Fitting a minibinder to a Fusobacteriaceae Smr domain-containing protein

A surface that mixes exposed methionines and leucines with charged side chains poses two chemical problems at once. A binder has to cover the greasy atoms while leaving the neighbouring charges either paired or in water. This site, on an Smr domain-containing protein from Fusobacteriaceae, was such a surface, and the binder was a helical protein of 72 residues. All structures and effects described here were predicted by a model, and none was checked by experiment.

Target sequence: MVIDLHEMNRNEAIRFFIDKYNEAFRGGYREEITVIHGYGSSGRGGVIKKELREFLDSHRGYLTYTVATNPGSTLVTPLKAINEMQDMISMEVLEFCRISPKTMDKIKGNFFKKYKNNEINACVKRLVKQGYLTVNLKKNGEVYQTKK

Starting binder: QEPFTDADVAAALARLDEYEKELPPGDAQGLYMLRVFRRMLQSDVARQFPADFFGRYLRYFARYVRRQARRQ

Co-folded model of the target and the binder:
Amino acid sequence: MVIDLHEMNRNEAIRFFIDKYNEAFRGGYREEITVIHGYGSSGRGGVIKKELREFLDSHRGYLTYTVATNPGSTLVTPLKAINEMQDMISMEVLEFCRISPKTMDKIKGNFFKKYKNNEINACVKRLVKQGYLTVNLKKNGEVYQTKK
Amino acid sequence: QEPFTDADVAAALARLDEYEKELPPGDAQGLYMLRVFRRMLQSDVARQFPADFFGRYLRYFARYVRRQARRQ
Repeated sequence: MVIDLHEMNRNEAIRFFIDKYNEAFRGGYREEITVIHGYGSSGRGGVIKKELREFLDSHRGYLTYTVATNPGSTLVTPLKAINEMQDMISMEVLEFCRISPKTMDKIKGNFFKKYKNNEINACVKRLVKQGYLTVNLKKNGEVYQTKK
Repeated sequence: QEPFTDADVAAALARLDEYEKELPPGDAQGLYMLRVFRRMLQSDVARQFPADFFGRYLRYFARYVRRQARRQ
């Protein structure tokens, strides 16, 4: 199956991808999906590529992906239908850690009813790597705070 | 990428006010996420982070709101 996003507006491209992905997944499709987004600095392909891969990274619990040999394509394997509200975990964690510094145990304790522990761990590690959370060693262990 | 300006924050807050009207009254998760975005936009965080980072999640939320509105 092929999903073609090139020449689209970036807002429309991610919406179109989600709609086609979920339509196929709910219809029983479980095979690899070729997503065409283009590449390069002179067109929308570079913007769509960046936006798509950042979206896919935040949804690794729902899918896996690999880089195709063709730099204008990404290969996506579906595992679950995408739930966009459940994937807002980054904003929820950033707001929680903005209010005050939090240990990992406090973050997990606040979100365990909505997210699995491995999803919370992956989110916190990603946000630290990206520079949106800072980590400091305190008497009671590491605390995470949203970058000011 | 540059952070949100004061005008960007004001526009985003106004858009969240419209989303509040569009969300079904029983959508507790939608209202919770709207409050999360509003609090972050009212803080200094929106002016510290790249606009592409914040903008991405605001676009995801807009799509969620439109989908929930269609279910009414």

At the start, the binder's Met33, Val36, Phe37 and Met40, on helix 2, lay along the target helix bearing Met88, Met91, Leu94 and Glu95. Binder Phe49, in a loop, and Phe53, on helix 4, reached target Leu94 and Tyr132, while arginines on helix 4 paired with target carboxylates. This design served as the current lead until a mutant bettered it, and all swaps were made in the binder.

The first mutant combined V45Y, F49E and F53L, and was predicted to impair binding severely. It had no reliable pose. Val45 had rested against target Arg98 and Thr146, and both phenylalanines against target Leu94 and Tyr132. Putting a charge and a smaller side chain on that nonpolar patch probably cost packing, although the three swaps could not be separated.

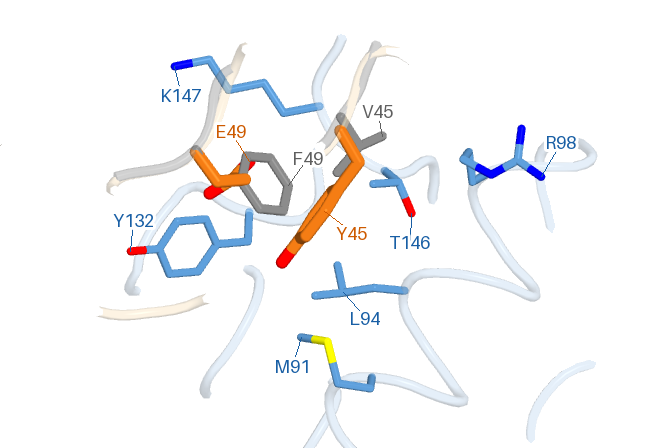
V45Y and F49E overlaid on the earlier pose near target Leu94, Arg98 and Tyr132, with old side chains gray, new ones orange and target residues blue. The close-ups each come from a single predicted structure, whose polar contacts are dashed; the description keeps to bonds found in a majority of the models.

With M40N, D52V and R56V, the modelled interface deteriorated sharply, and no dependable pose remained. Met40 had covered target Leu94 and Glu95, Asp52 had paired with target Arg10, and Arg56 with target Glu51 and Glu54. Valines cannot form salt bridges, and asparagine is a poor cover for a leucine, so several losses may have added up.

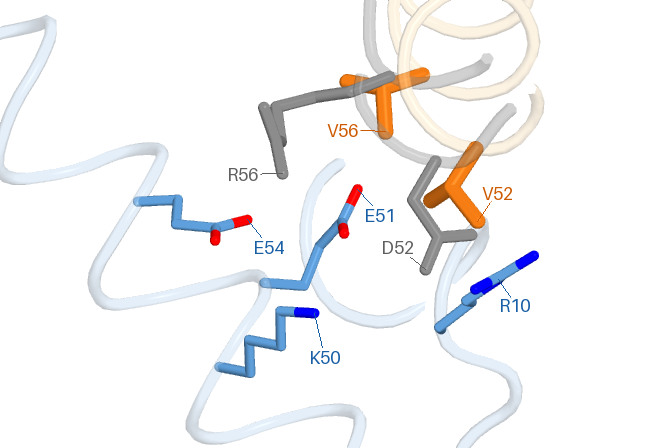
R56V and D52V on the earlier pose, with target Arg10, Glu51 and Glu54.

V36M, Q48L and F54G together were predicted to weaken binding greatly, leaving the binder's placement uncertain. Val36 and Phe54 had both touched target Met91, and Gln48 had met target Lys148. Glycine removes the ring entirely and tends to loosen a helix, which made it a plausible cause.

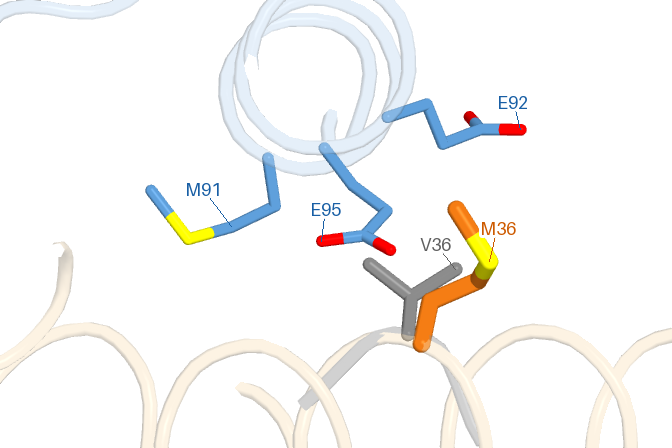
V36M on the earlier pose, with target Met91, Glu92 and Glu95.

The pair M40L and Y60H improved the modelled interface and became the current lead. Leu40 kept the methionine's contacts with target Leu94 and Glu95 and added Met91. Tyr60 had only grazed the target, whereas His60 hydrogen-bonded to its Asp87 and lay against Met88. Either a snugger aliphatic fit or the new polar partnership could have outweighed the loss of binder Arg59's hydrogen bond to target Asn11.

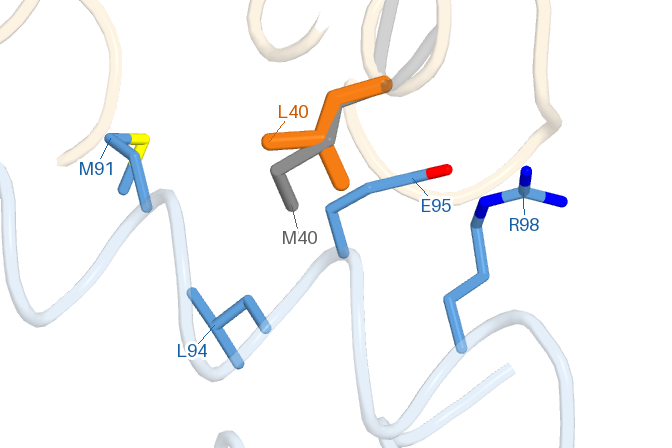
M40L, with the old binder overlaid on the new pose, near target Met91, Leu94 and Glu95.

Y32K with P50E was predicted to impair binding heavily. Tyr32 had leaned on target Glu92, but Lys32 found no lasting partner despite its complementary charge. Glu50 replaced the proline's packing on target Tyr132 with a backbone hydrogen bond. These small changes did not explain so large a decline.

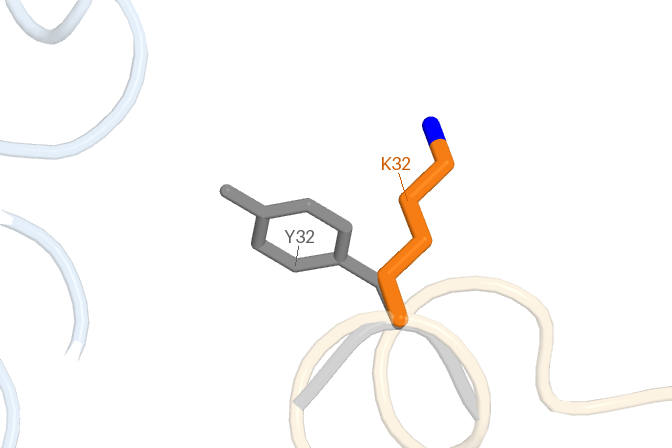
Y32K, with the old binder overlaid on the new pose and no target residue near enough to draw.

After L40Y, Q48Y and F54L, the modelled interface was far poorer and the pose could not be trusted. A bulky, hydroxyl-bearing ring may have fitted badly where Leu40 had sat among target Met91, Leu94 and Glu95. The mutant also lost the phenylalanine on target Met91 and altered the side chain facing target Lys148.

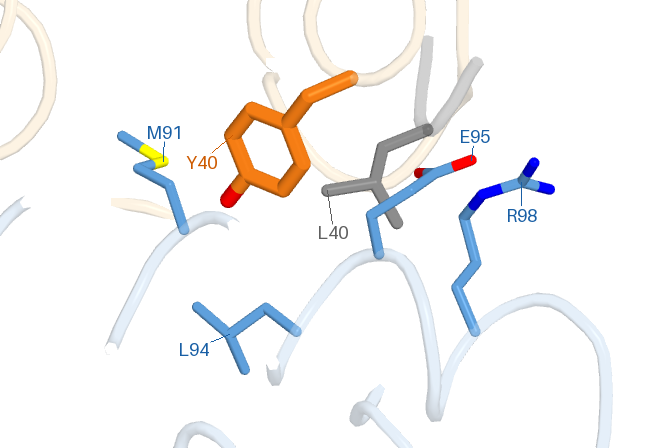
L40Y beside target Met91, Leu94, Glu95 and Arg98.

Y64L, R67N and R70T brought a large fall in predicted binding. Position 64 moved from target Met85 to Glu84, a less natural neighbour for leucine. Asn67 removed a like-charge approach to target Arg15, and position 70 made no stable contact in either form. Elsewhere, binder Met33 and Phe37 lost target Met85 and Met88 respectively, suggesting that reduced methionine cover outweighed the electrostatic relief.

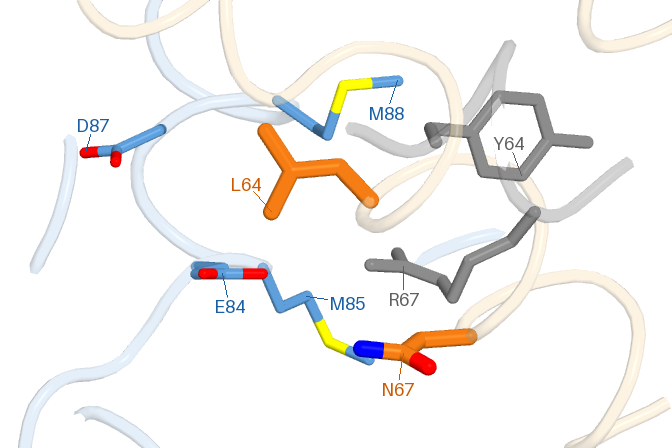
R67N and Y64L, with the old binder overlaid on the new pose, near target Glu84 and Met85.

F49I plus R70A was predicted to impair binding. Ile49 still touched target Leu94 and Tyr132, and position 70 remained unengaged. A branched side chain may have covered that patch less well than a flat ring, although binder Met33 and Tyr64 also slipped off target Met85.

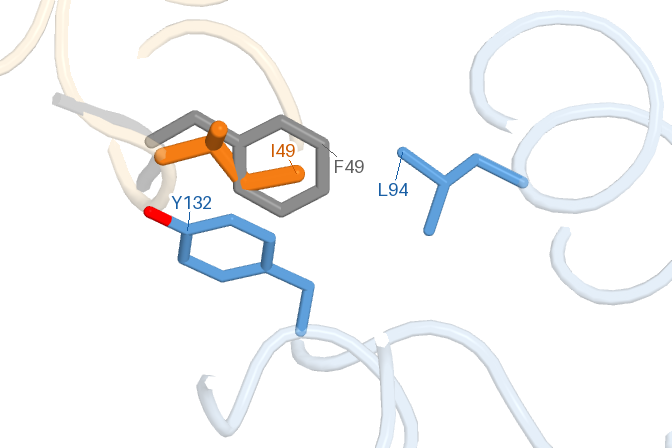
F49I, with the old binder overlaid on the new pose, beside target Leu94 and Tyr132.

Q29E, Y57H and R71Y left predicted binding essentially unchanged, and the current lead was retained. Glu29 gave up target Met85 for a salt bridge to Lys114, but also approached the like-charged Glu92. His57 kept target Met91 while losing the tyrosine's contacts with Asp87 and Ser90, and Tyr71 newly met target Arg15. Gains and losses may have cancelled.

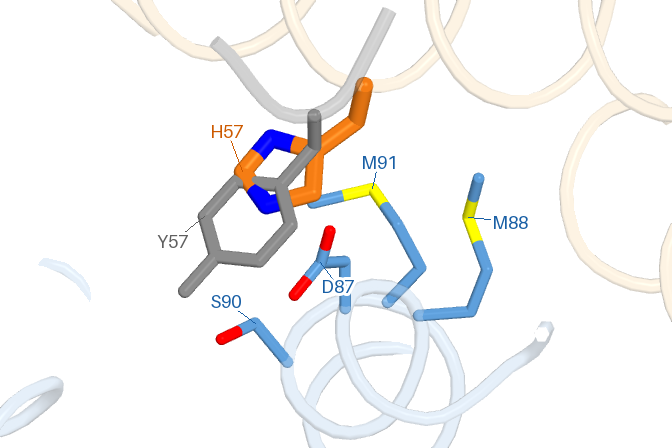
Y57H near target Asp87, Ser90 and Met91.

The modelled interface deteriorated badly with L40W, F53S and R70T, which gave no credible pose. Leu40 and Phe53 had both covered target Met91 and Leu94, whereas Arg70 had no steady partner. Tryptophan could have crowded that patch from one side while serine left it bare on the other.

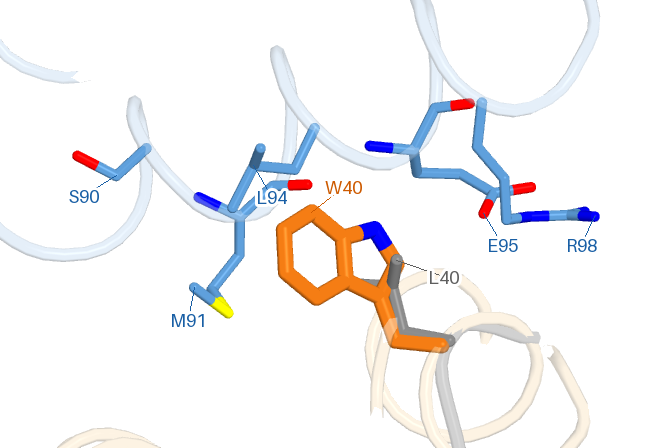
L40W on the earlier pose, with target Met91, Leu94 and Glu95.

M33H, Y57I and H60K were likewise predicted to impair binding severely, with no settled pose. Met33 had spanned target Met85, Met88 and Glu92, a largely greasy surface probably less suited to histidine. Tyr57 and His60 had hydrogen-bonded to target Ser90 and Asp87 respectively. Which change mattered most was unresolved.

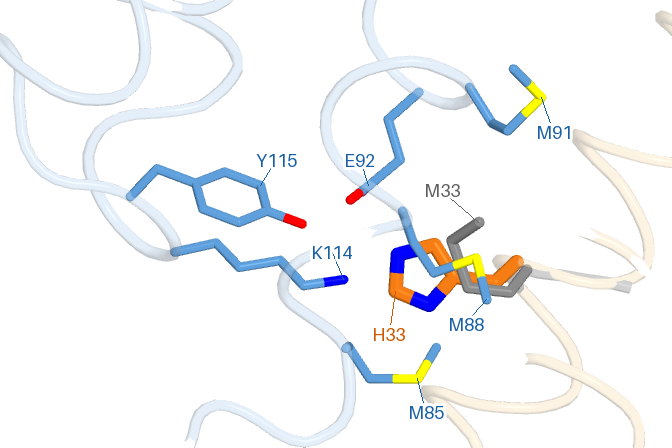
M33H on the earlier pose, with target Met85, Met88 and Glu92.

P50E, Y57P and R59H were predicted to improve binding, and all three were carried forward. Glu50 again made a backbone hydrogen bond to target Tyr132; removing a proline frees an amide NH for such bonding. Pro57 lost target Ser90 but stayed against Asp87 and Met91. Where Arg59 had lacked a stable partner, His59 settled on target Glu54 and Phe55. Binder Phe53 also reached target Leu127, so helix 4 may have seated better overall.

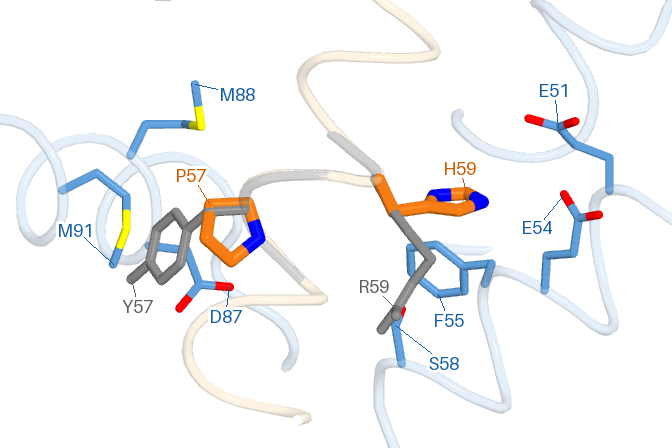
Y57P and R59H, with the old binder overlaid on the new pose, near target Glu54, Phe55, Asp87 and Met91.

With L40S, D44Q and D52E, predicted binding dropped steeply and the pose became unreliable. Asp44 had touched target Lys148, and Asp52 by now barely reached the target. The likeliest cause was serine, too short and polar to replace leucine over target Met91 and Leu94.

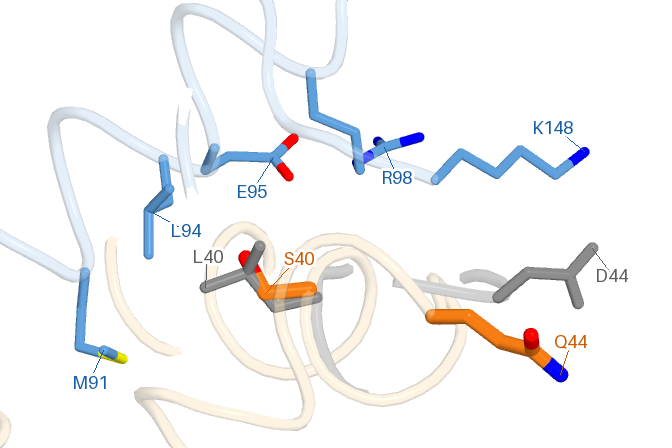
L40S and D44Q on the earlier pose, with target Met91, Leu94 and Lys148.

Q48K, F54M and R63Y made the modelled interface much worse. Lys48 gained a hydrogen bond to the backbone of target Lys148, but Met54 scarcely reached target Met91. Tyr63 gave up the arginine's salt bridge to target Glu84 and hydrogen-bonded to Glu51 instead, while binder His60 left target Met88. The new hydrogen bonds apparently did not repay the lost packing and charge pairing.

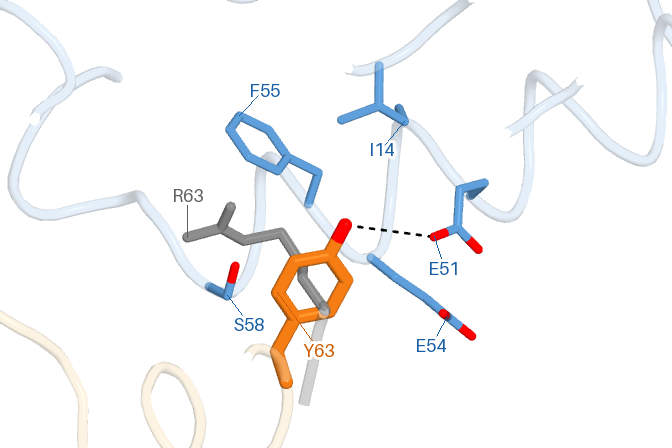
R63Y, with the old binder overlaid on the new pose, near target Glu51, Glu54 and Phe55.

F37A and V45L were predicted to impair binding greatly, and the binder had no well-defined position. Phe37 had bridged target Met88 and Met91, which alanine's methyl group would struggle to do. The larger Leu45 might also have crowded the valine's site by target Arg98, Thr146 and Lys148.

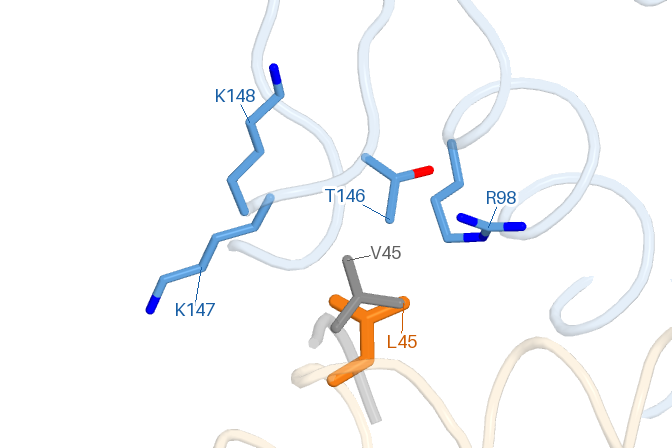
V45L beside target Arg98, Thr146 and Lys148.

Y19F, Y32K and Q48L improved the modelled interface, making this mutant the current lead. Position 19 stayed clear of the target, and Lys32 again lost the tyrosine's hold on target Glu92. Leu48 shifted from target Lys148 to Tyr132 and Lys147, adding a backbone hydrogen bond to Tyr132. Nonpolar cover of that ring plausibly helped, as might a new hydrogen bond from binder His59 to target Glu51. Y32K and Q48L had each appeared in a much poorer mutant, so a group's outcome could not be assigned to every member.

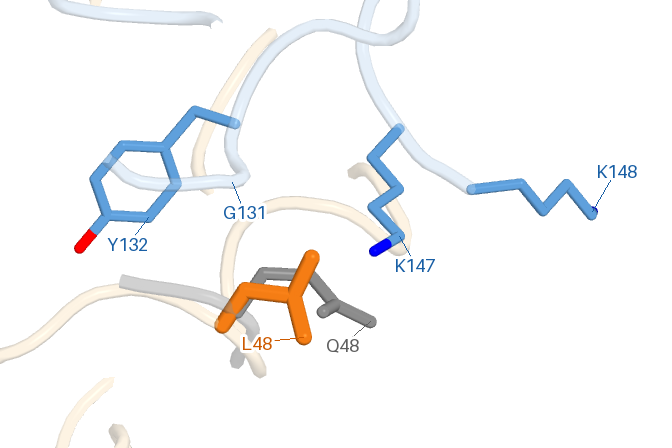
Q48L near target Tyr132, Lys147 and Lys148.

R56H, P57V and H59L caused a large deterioration of the modelled interface, with no convincing pose. Arg56 had formed a salt bridge to target Asp87, Pro57 had touched target Asp87 and Met91, and His59 had hydrogen-bonded to target Glu51. A shorter, mostly neutral histidine and a nonpolar leucine probably served those carboxylates poorly.

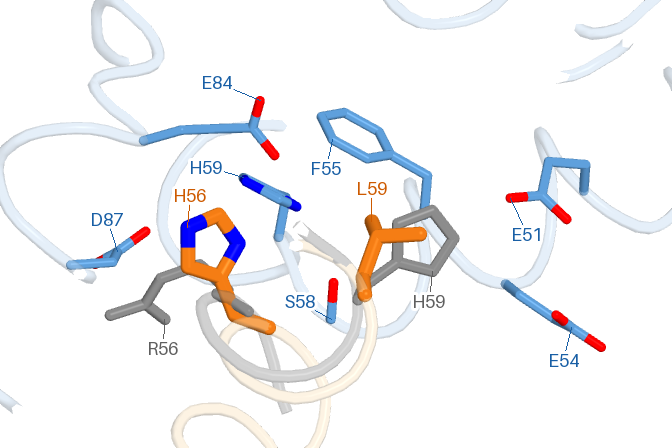
R56H and H59L on the earlier pose, with target Glu51, Glu54 and Asp87.

L40F with R63I was predicted to impair binding substantially. Phe40 kept the leucine's partners and added target Arg98 and Thr146, but binder Arg39 and Val45 lost target Glu95 and Thr146 respectively, as though the ring had displaced them. Ile63 hardly reached the target, forfeiting the salt bridge to its Glu84 and the backbone hydrogen bond with Asn11.

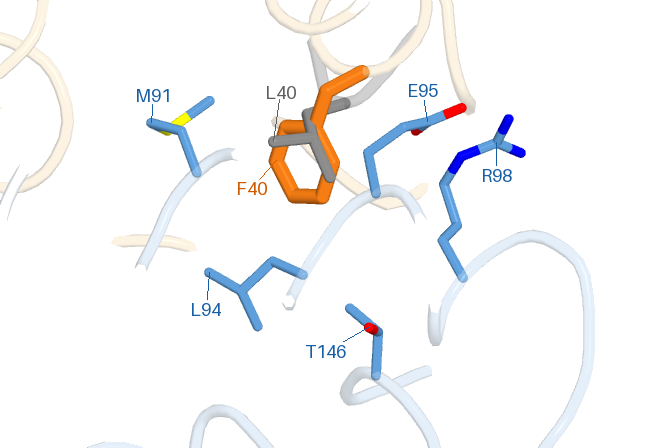
L40F beside target Met91, Leu94, Arg98 and Thr146.

The best design overall was therefore the mutant that introduced Y19F, Y32K and Q48L, retaining M40L, Y60H, P50E, Y57P and R59H. Its modelled interface was confidently placed and far better than the starting one.

Final binder: QEPFTDADVAAALARLDEFEKELPPGDAQGLKMLRVFRRLLQSDVARLFEADFFGRPLHHFARYVRRQARRQ

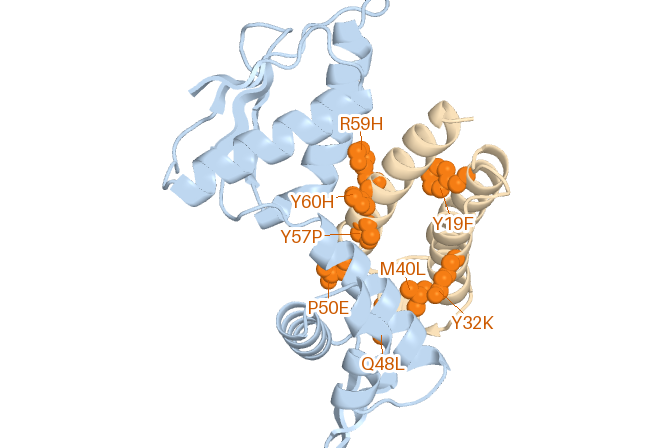
The final complex, with the target pale blue, the binder pale orange and side chains changed from the start as orange spheres.

The predictions favored nonpolar cover of target Met88, Met91, Leu94 and Tyr132, supplied by binder Met33, Val36 and Leu48 and the phenylalanines at 37, 49, 53 and 54. At binder position 40 they favored a medium aliphatic chain, leucine or the original methionine. Around this core they favored a small Val45, a backbone hydrogen bond from position 50 and a compact Pro57. On helix 4, binder Arg56 and Arg63 paired with target Asp87 and Glu84, and His59 and His60 hydrogen-bonded to target Glu51 and Glu84.

The changes to avoid, by these predictions, were replacing the core phenylalanines, putting polar or aromatic residues at position 40, and removing the arginines that faced target carboxylates. Because every mutant carried several swaps, these preferences remained inferences from recurring patterns.